# Mutating an antibody Fv against a Butyrivibrio UPF0102 protein

The target was the UPF0102 protein SAMN02745247_02071 from Butyrivibrio hungatei.

Target sequence: MSSKEIGKWYEIVAREYIKSNGGRILDANFRAKCGEIDIIAGDGEYLCFIEVKYRKDAKYGGPEAAVSLSKQKKICKTSLFYLLCHSLSEDIPIRYDVISISGEQDSVSIHWDKDSFDFI

Starting Fv, numbered sequentially along each chain: VH: QVKLVESGGGVVQPGRSLRLSCEASGFTLSNYFMHWVRQAPGKGLEWVAVINDEFDFEYYADSVKGRFTISRDNSKNTVFMQMDSLRAEDTAVYYCHREGWGTRDYLDYWGQGTLVTVSS VL: DIQMTQSPSTLSASVGDRVTITCRASQSIYTALAWYQQKAGKAPKLLIYKASSLQSGVPSRFSGSGSETDFTLTISSLQPDDVATYYCQQNYNFPRTFGQGTKVEIK

Every structure and effect described here came from computational prediction, and none was measured.

## Design 1: VH N52→Q + E99→Q

This pair ranked about the same as the starting Fv, which remained the current lead. VH position 52, in CDR-H2, had no consistent contact with the target as either asparagine or the longer glutamine. In CDR-H3, VH E99 had grazed target S87, and the uncharged Q99 grazed target L84 instead. Trading one marginal contact for another apparently counted for little.

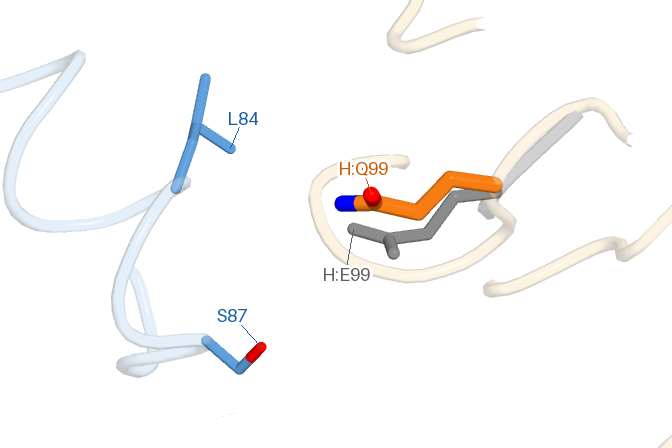
VH E99→Q near target L84 and S87, with the old side chain in gray, the new one in orange and target residues in blue. These views use one predicted model apiece and draw its polar contacts as dashes; only those that persist from model to model count as bonds in the text.

## Design 2: VL N91→S + R96→Y

Predicted affinity was lower with these CDR-L3 mutations, and both were dropped. Locally, little looked amiss. VL S91 kept the backbone hydrogen bond to target S87 and added another bond to it, while VL Y96 bonded to the backbone of target C85 as the arginine had.

However, the Fv shifted on the target. VH W101 came against target L84, and VH F55 lost contact with target L80. The shift may explain the decline, though it could not be traced to either mutation alone.

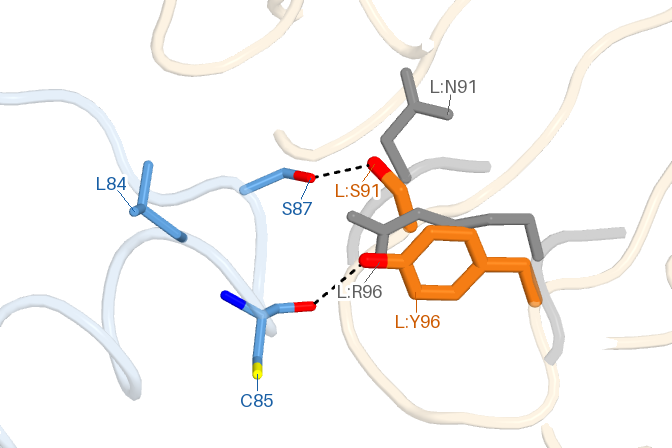
VL N91→S + R96→Y beside target L84, C85 and S87.

## Design 3: VL Y92→W

Tryptophan at this CDR-L3 position ranked better and became the current lead. VL Y92 had rested against target H86 and made a backbone hydrogen bond to it. W92 did both and also reached L88, in the target loop that follows the H86 helix. The larger indole ring probably helped by covering a hydrophobic side chain that tyrosine missed. Elsewhere, VH D56 gained a backbone hydrogen bond to target K33.

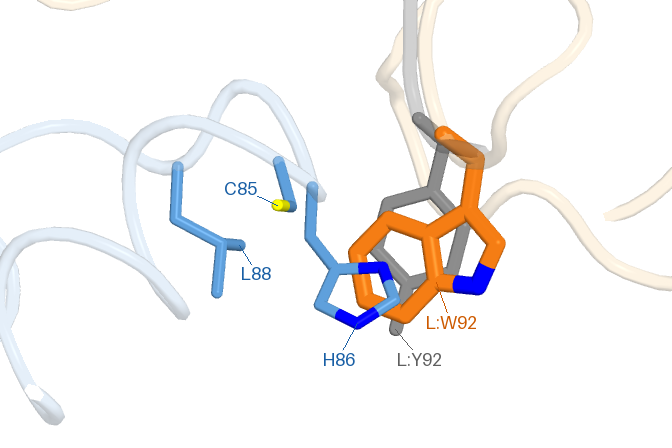
VL Y92→W with target C85, H86 and L88.

## Design 4: VH E54→V + D56→I

These CDR-H2 mutations ranked far worse than the current lead and were discarded. VH E54 had made a backbone hydrogen bond to target K77. VH D56 had lain against target K33, holding it with a salt bridge and a backbone hydrogen bond.

The variant could not be placed reliably on the target, so its contacts were unknown. Replacing two acidic residues with hydrophobic ones beside target lysines plausibly removed useful charge pairing.

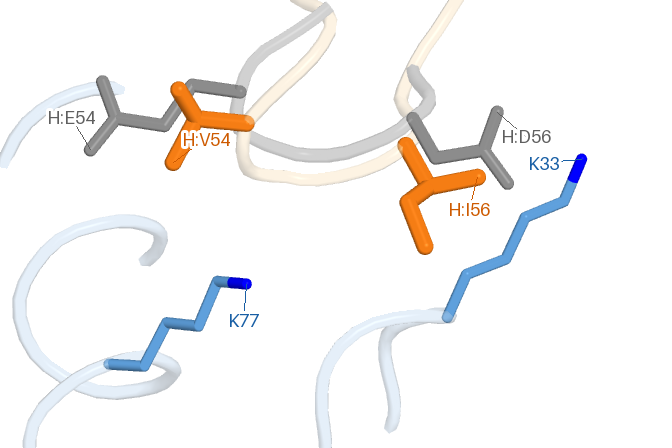
VH E54→V + D56→I with target K33 and K77.

## Design 5: VH F33→L + E99→Q

This combination gave higher predicted affinity and took over as the current lead, with VL W92 still in place. In CDR-H1, VH F33 had touched target F81 and L84, whereas the smaller L33 touched only L84. VH Q99 formed a hydrogen bond to target S87, where the glutamate had merely brushed L84. VH N52 also settled against target L84, and VH W101 bonded to target S87.

The E99→Q in Design 1 had not produced that bond. Perhaps the smaller residue at VH 33 let its neighbors seat more closely, but the two mutations were not tested separately.

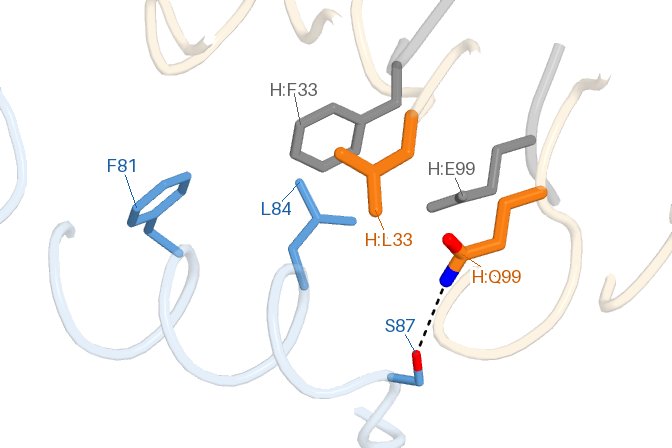
VH F33→L + E99→Q with target F81, L84 and S87.

## Design 6: VH N31→L + VL R96→Y

Predicted affinity came out much lower, and the current lead stayed. VH position 31, in CDR-H1, made no lasting target contact before or after. VL R96 had been hydrogen bonding to both target S87 and the backbone of target C85, and Y96 kept only the C85 bond. VH N52 also left target L84, and VH D56 lost its backbone bond to target K33.

The arginine was the likelier source of the loss, since its long side chain can donate hydrogen bonds in several directions and tyrosine has only one hydroxyl.

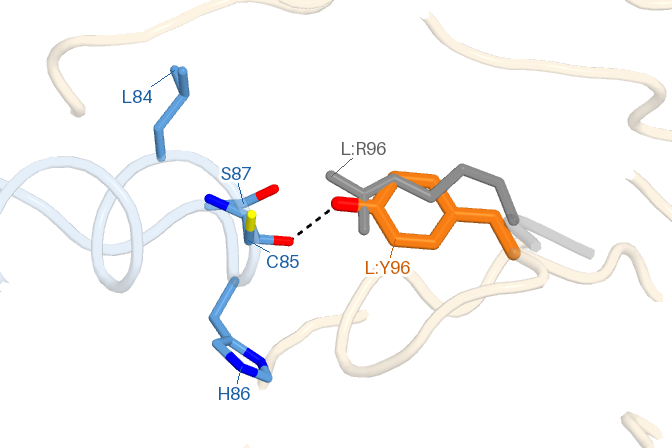
VL R96→Y with target L84, C85, H86 and S87.

## Design 7: VH F57→M + VL N93→Y + F94→Y

The triple mutant ranked far worse and was set aside. In the current lead, VH F57 of CDR-H2 lay against target F81. In CDR-L3, VL F94 sat on target C85 and VL N93 skimmed target H86.

No trustworthy pose emerged for the variant. Losing the aromatic pairing with target F81 could have hurt, as could the added bulk and hydroxyls in CDR-L3, but these could not be told apart.

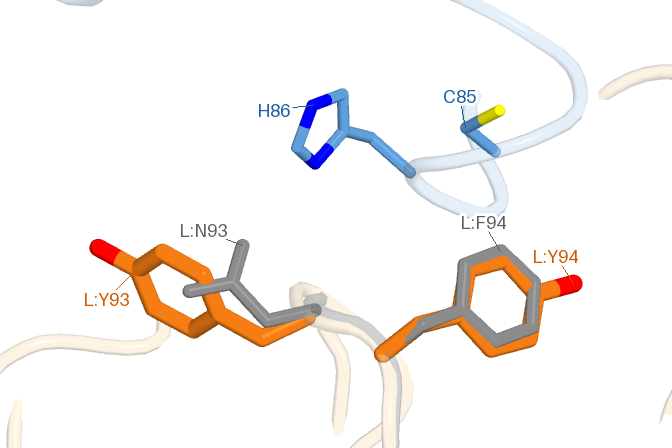
VL N93→Y + F94→Y, laid onto the earlier design's pose, with target C85 and H86.

## Design 8: VH L33→F + VL W92→Y

Restoring these two starting residues made predicted affinity much lower, so the current lead kept L33 and W92. VH F33 touched target F81 and C85 as well as L84, and VL N93 gained a hydrogen bond to target H86. But VL Y92 no longer reached target L88. VH N52 lost target L84, VH Q99 lost its bond to target S87, and VH D56 lost its backbone bond to target K33.

This fitted the idea that phenylalanine at VH 33 makes more contacts of its own at its neighbors' expense, although the VL mutation probably contributed too.

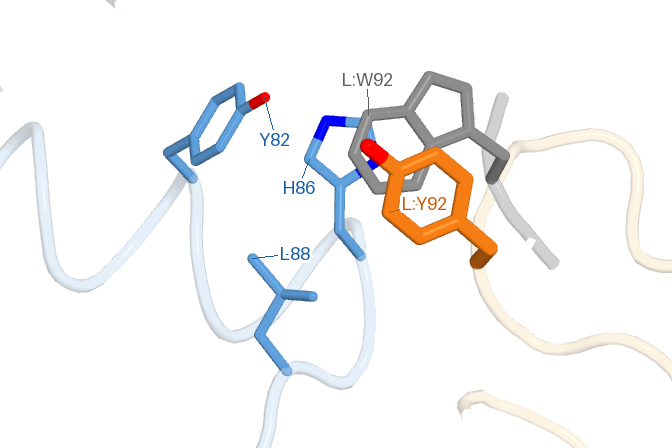
VL W92→Y with target Y82, H86 and L88.

## Design 9: VH F57→L + Y106→Q + VL W92→Y

This set ranked far worse, and none of it was carried forward. It replaced VH F57 on target F81, VL W92 on target H86 and L88, and VH Y106 of CDR-H3, which had hydrogen bonded to target S89. The prediction did not settle on a credible pose. Shrinking three aromatic side chains at once may have left too little surface to anchor the Fv.

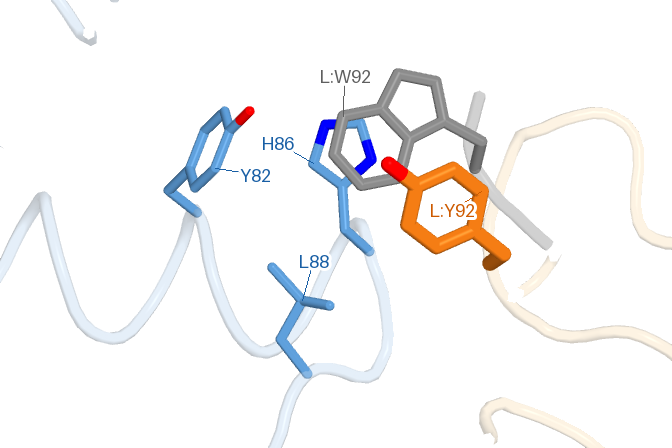
VL W92→Y shown against target Y82, H86 and L88.

## Design 10: VH F55→Y

Predicted affinity was essentially unchanged, and the current lead retained phenylalanine. VH F55, in CDR-H2, lay across K77, L80, F81 and L84 on the target helix, and Y55 covered the same residues. The shared ring seemed to do the work, with the hydroxyl tolerated but finding no partner.

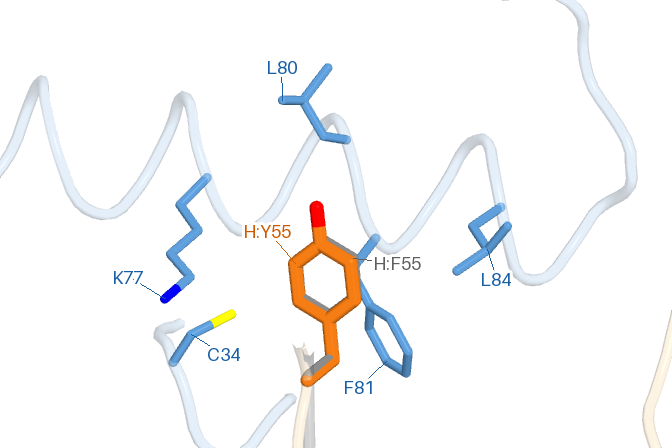
VH F55→Y with target C34, K77, L80, F81 and L84.

## Design 11: VH N31→Y

The tyrosine variant ranked level with the current lead and was not adopted. Neither residue at VH 31 engaged the target consistently, which probably explains why the extra bulk mattered so little. The hydrogen bond from VH W101 to target S87 disappeared without an evident cost.

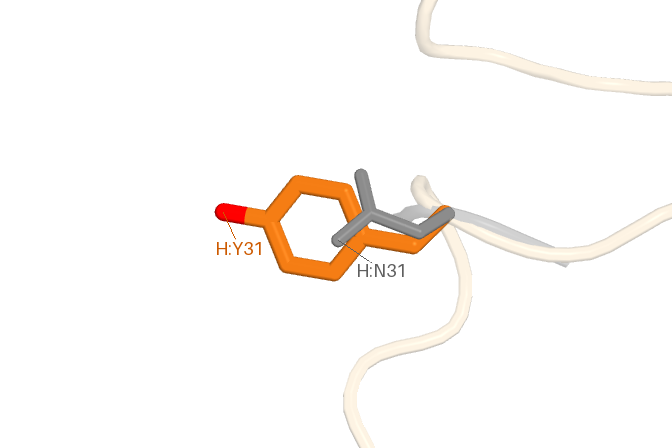
VH N31→Y, with no target residue close enough to be drawn.

## Design 12: VH F55→W

Tryptophan here ranked worse, so F55 stayed. VH W55 still covered target L80, F81 and L84, but it exchanged packing against target K77 for a hydrogen bond to that residue's backbone. VH N52 lost target L84, while VH W101 gave up its bond to target S87 and touched L84 instead. Given that tyrosine had been tolerated, the wider indole was probably too large to fit without disturbing its surroundings.

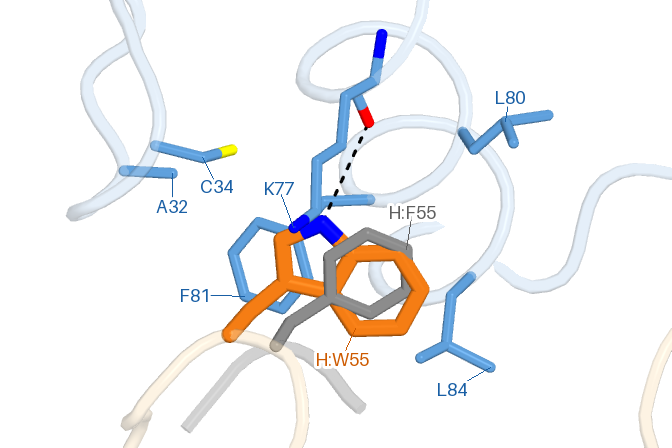
VH F55→W with target A32, C34, K77, L80, F81 and L84.

## Design 13: VH N31→K + W101→M + Y106→W

With these three mutations, predicted affinity was higher, and the variant became the current lead. VH K31 just reached target L84, where asparagine had made no regular contact. In CDR-H3, VH M101 dropped the tryptophan's bond to target S87 and found no stable replacement. VH W106 leaned on target S87, whereas the tyrosine had bonded to target S89.

The unmutated VH T103 now touched target D91 and hydrogen bonded to it. A better fit of CDR-H3 along this target loop was one possible explanation, but no single mutation could be credited.

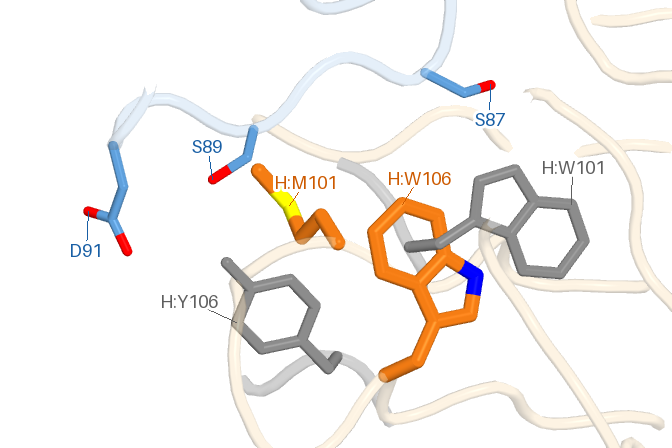
VH W101→M + Y106→W with target S87, S89 and D91.

## Design 14: VL N91→V

Valine ranked about the same, leaving the current lead as it was. Like VL N91, V91 sat against target S87 and made a backbone hydrogen bond to it, an interaction that needs no polar side chain.

VH T103 lost its contacts with target D91, and VH W106 came off target S87. That these losses did not register cast doubt on how much those contacts had contributed to Design 13.

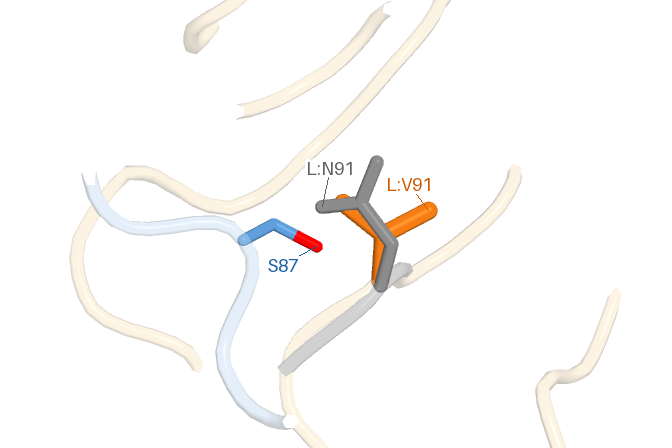
VL N91→V next to target S87.

## Design 15: VL N93→R + R96→V

Predicted affinity was far lower for this pair, which was not kept. VL R93 formed a salt bridge with target D27, where asparagine had only grazed target H86. The short, nonpolar VL V96 lost the arginine's bonds to target C85 and S87, and VL N91 lost its backbone bond to S87.

CDR-H3 partly filled in: VH Q99 bonded to the target C85 backbone, VH G100 bonded to target S87, and VH M101 met target L84. VH T103, however, left target D91. The new contacts apparently could not replace the network around VL R96.

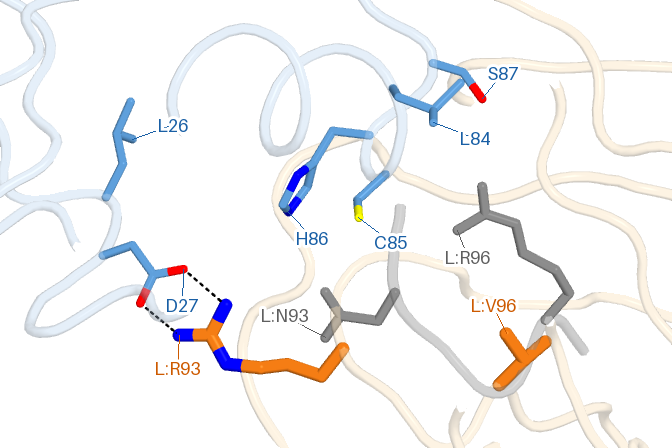
VL N93→R + R96→V with target L26, D27, L84, C85, H86 and S87.

## Design 16: VL N91→S + W92→Y

This CDR-L3 pair ranked worse than the current lead and was dropped. VL S91 kept the backbone bond to target S87 and replaced packing against it with a further hydrogen bond. VL Y92 held target H86 but again fell short of L88. VH T103 lost its bond to target D91, and VH W106 lost target S87. Similar CDR-H3 losses had been harmless in Design 14, so the missing L88 contact was the stronger suspect.

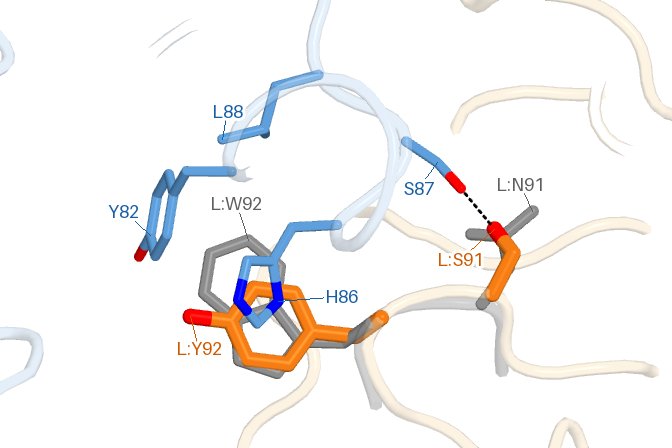
VL N91→S + W92→Y with target Y82, H86, S87 and L88.

## Design 17: VH F57→L + VL W92→Y

Much lower predicted affinity followed these mutations, and the current lead held. VH L57 still touched target F81, and VL Y92 kept target H86 while losing L88. VH N52 came away from target L84, and VH T103 from target D91.

The drop exceeded that of Design 16, which shared VL W92→Y. This suggested that leucine was a poor substitute for an aromatic ring against target F81, although it was never tested alone.

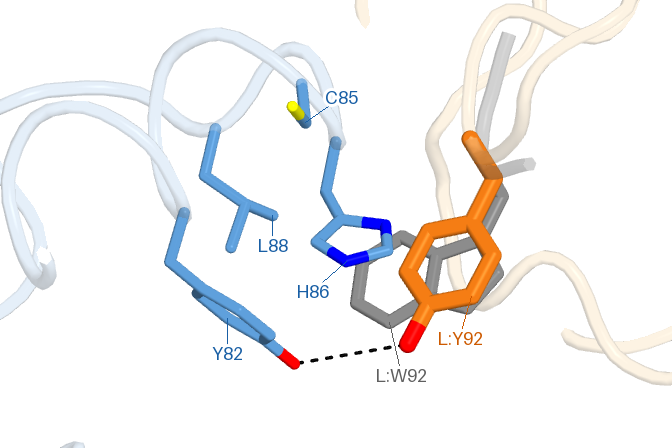
VL W92→Y with target Y82, C85, H86 and L88.

## What the target wants from a binder

Design 13 was the best overall. It carried VH N31→K + F33→L + E99→Q + W101→M + Y106→W and VL Y92→W, ranked far better than the starting Fv, and had a confidently predicted interface.

Final sequence: VH: QVKLVESGGGVVQPGRSLRLSCEASGFTLSKYLMHWVRQAPGKGLEWVAVINDEFDFEYYADSVKGRFTISRDNSKNTVFMQMDSLRAEDTAVYYCHRQGMGTRDWLDYWGQGTLVTVSS VL: DIQMTQSPSTLSASVGDRVTITCRASQSIYTALAWYQQKAGKAPKLLIYKASSLQSGVPSRFSGSGSETDFTLTISSLQPDDVATYYCQQNWNFPRTFGQGTKVEIK

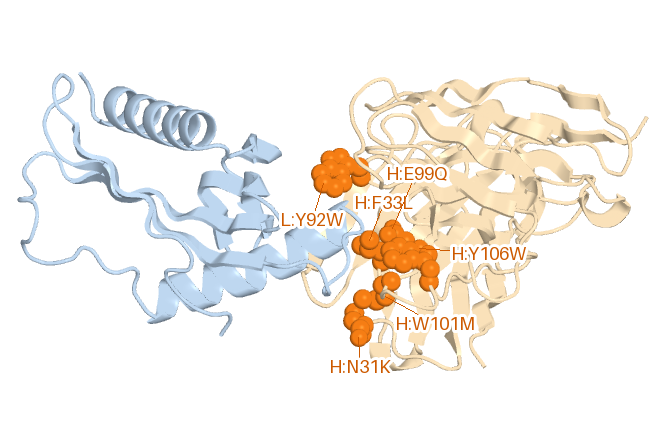
The final complex, with the target in pale blue, the Fv in pale orange and side chains that differ from the start as orange spheres.

On the target helix bearing K77, L80, F81 and L84, the predictions favored hydrophobic side chains of the appropriate size. That meant phenylalanine or tyrosine at VH 55, phenylalanine at VH 57 against target F81, and probably leucine at VH 33, with VH N52 beside it on target L84. Nearby, they favored keeping VH E54 and D56 acidic, with D56 pairing with target K33.

At the end of that helix and along the next loop, they favored a mix of aromatic rings and hydrogen bond donors. Tryptophan at VL 92, spanning target H86 and L88, was the only gain isolated by a single mutation. VL F94 and R96 held target C85, and R96 joined VH Q99 in bonding to target S87. VL 91 bonded through its backbone and accepted valine. VH W106 on target S87, VH T103 on target S89 and D91, and VL Y30 on target L26 completed the interface, with less certain value.

The predictions argued against tryptophan at VH 55 and against making VH 54 and 56 both hydrophobic. Every design that replaced VL R96, VL W92 or VH F57 also ranked worse, though always alongside other mutations. A new hydrogen bond or salt bridge was not enough when the contacts around it were disturbed.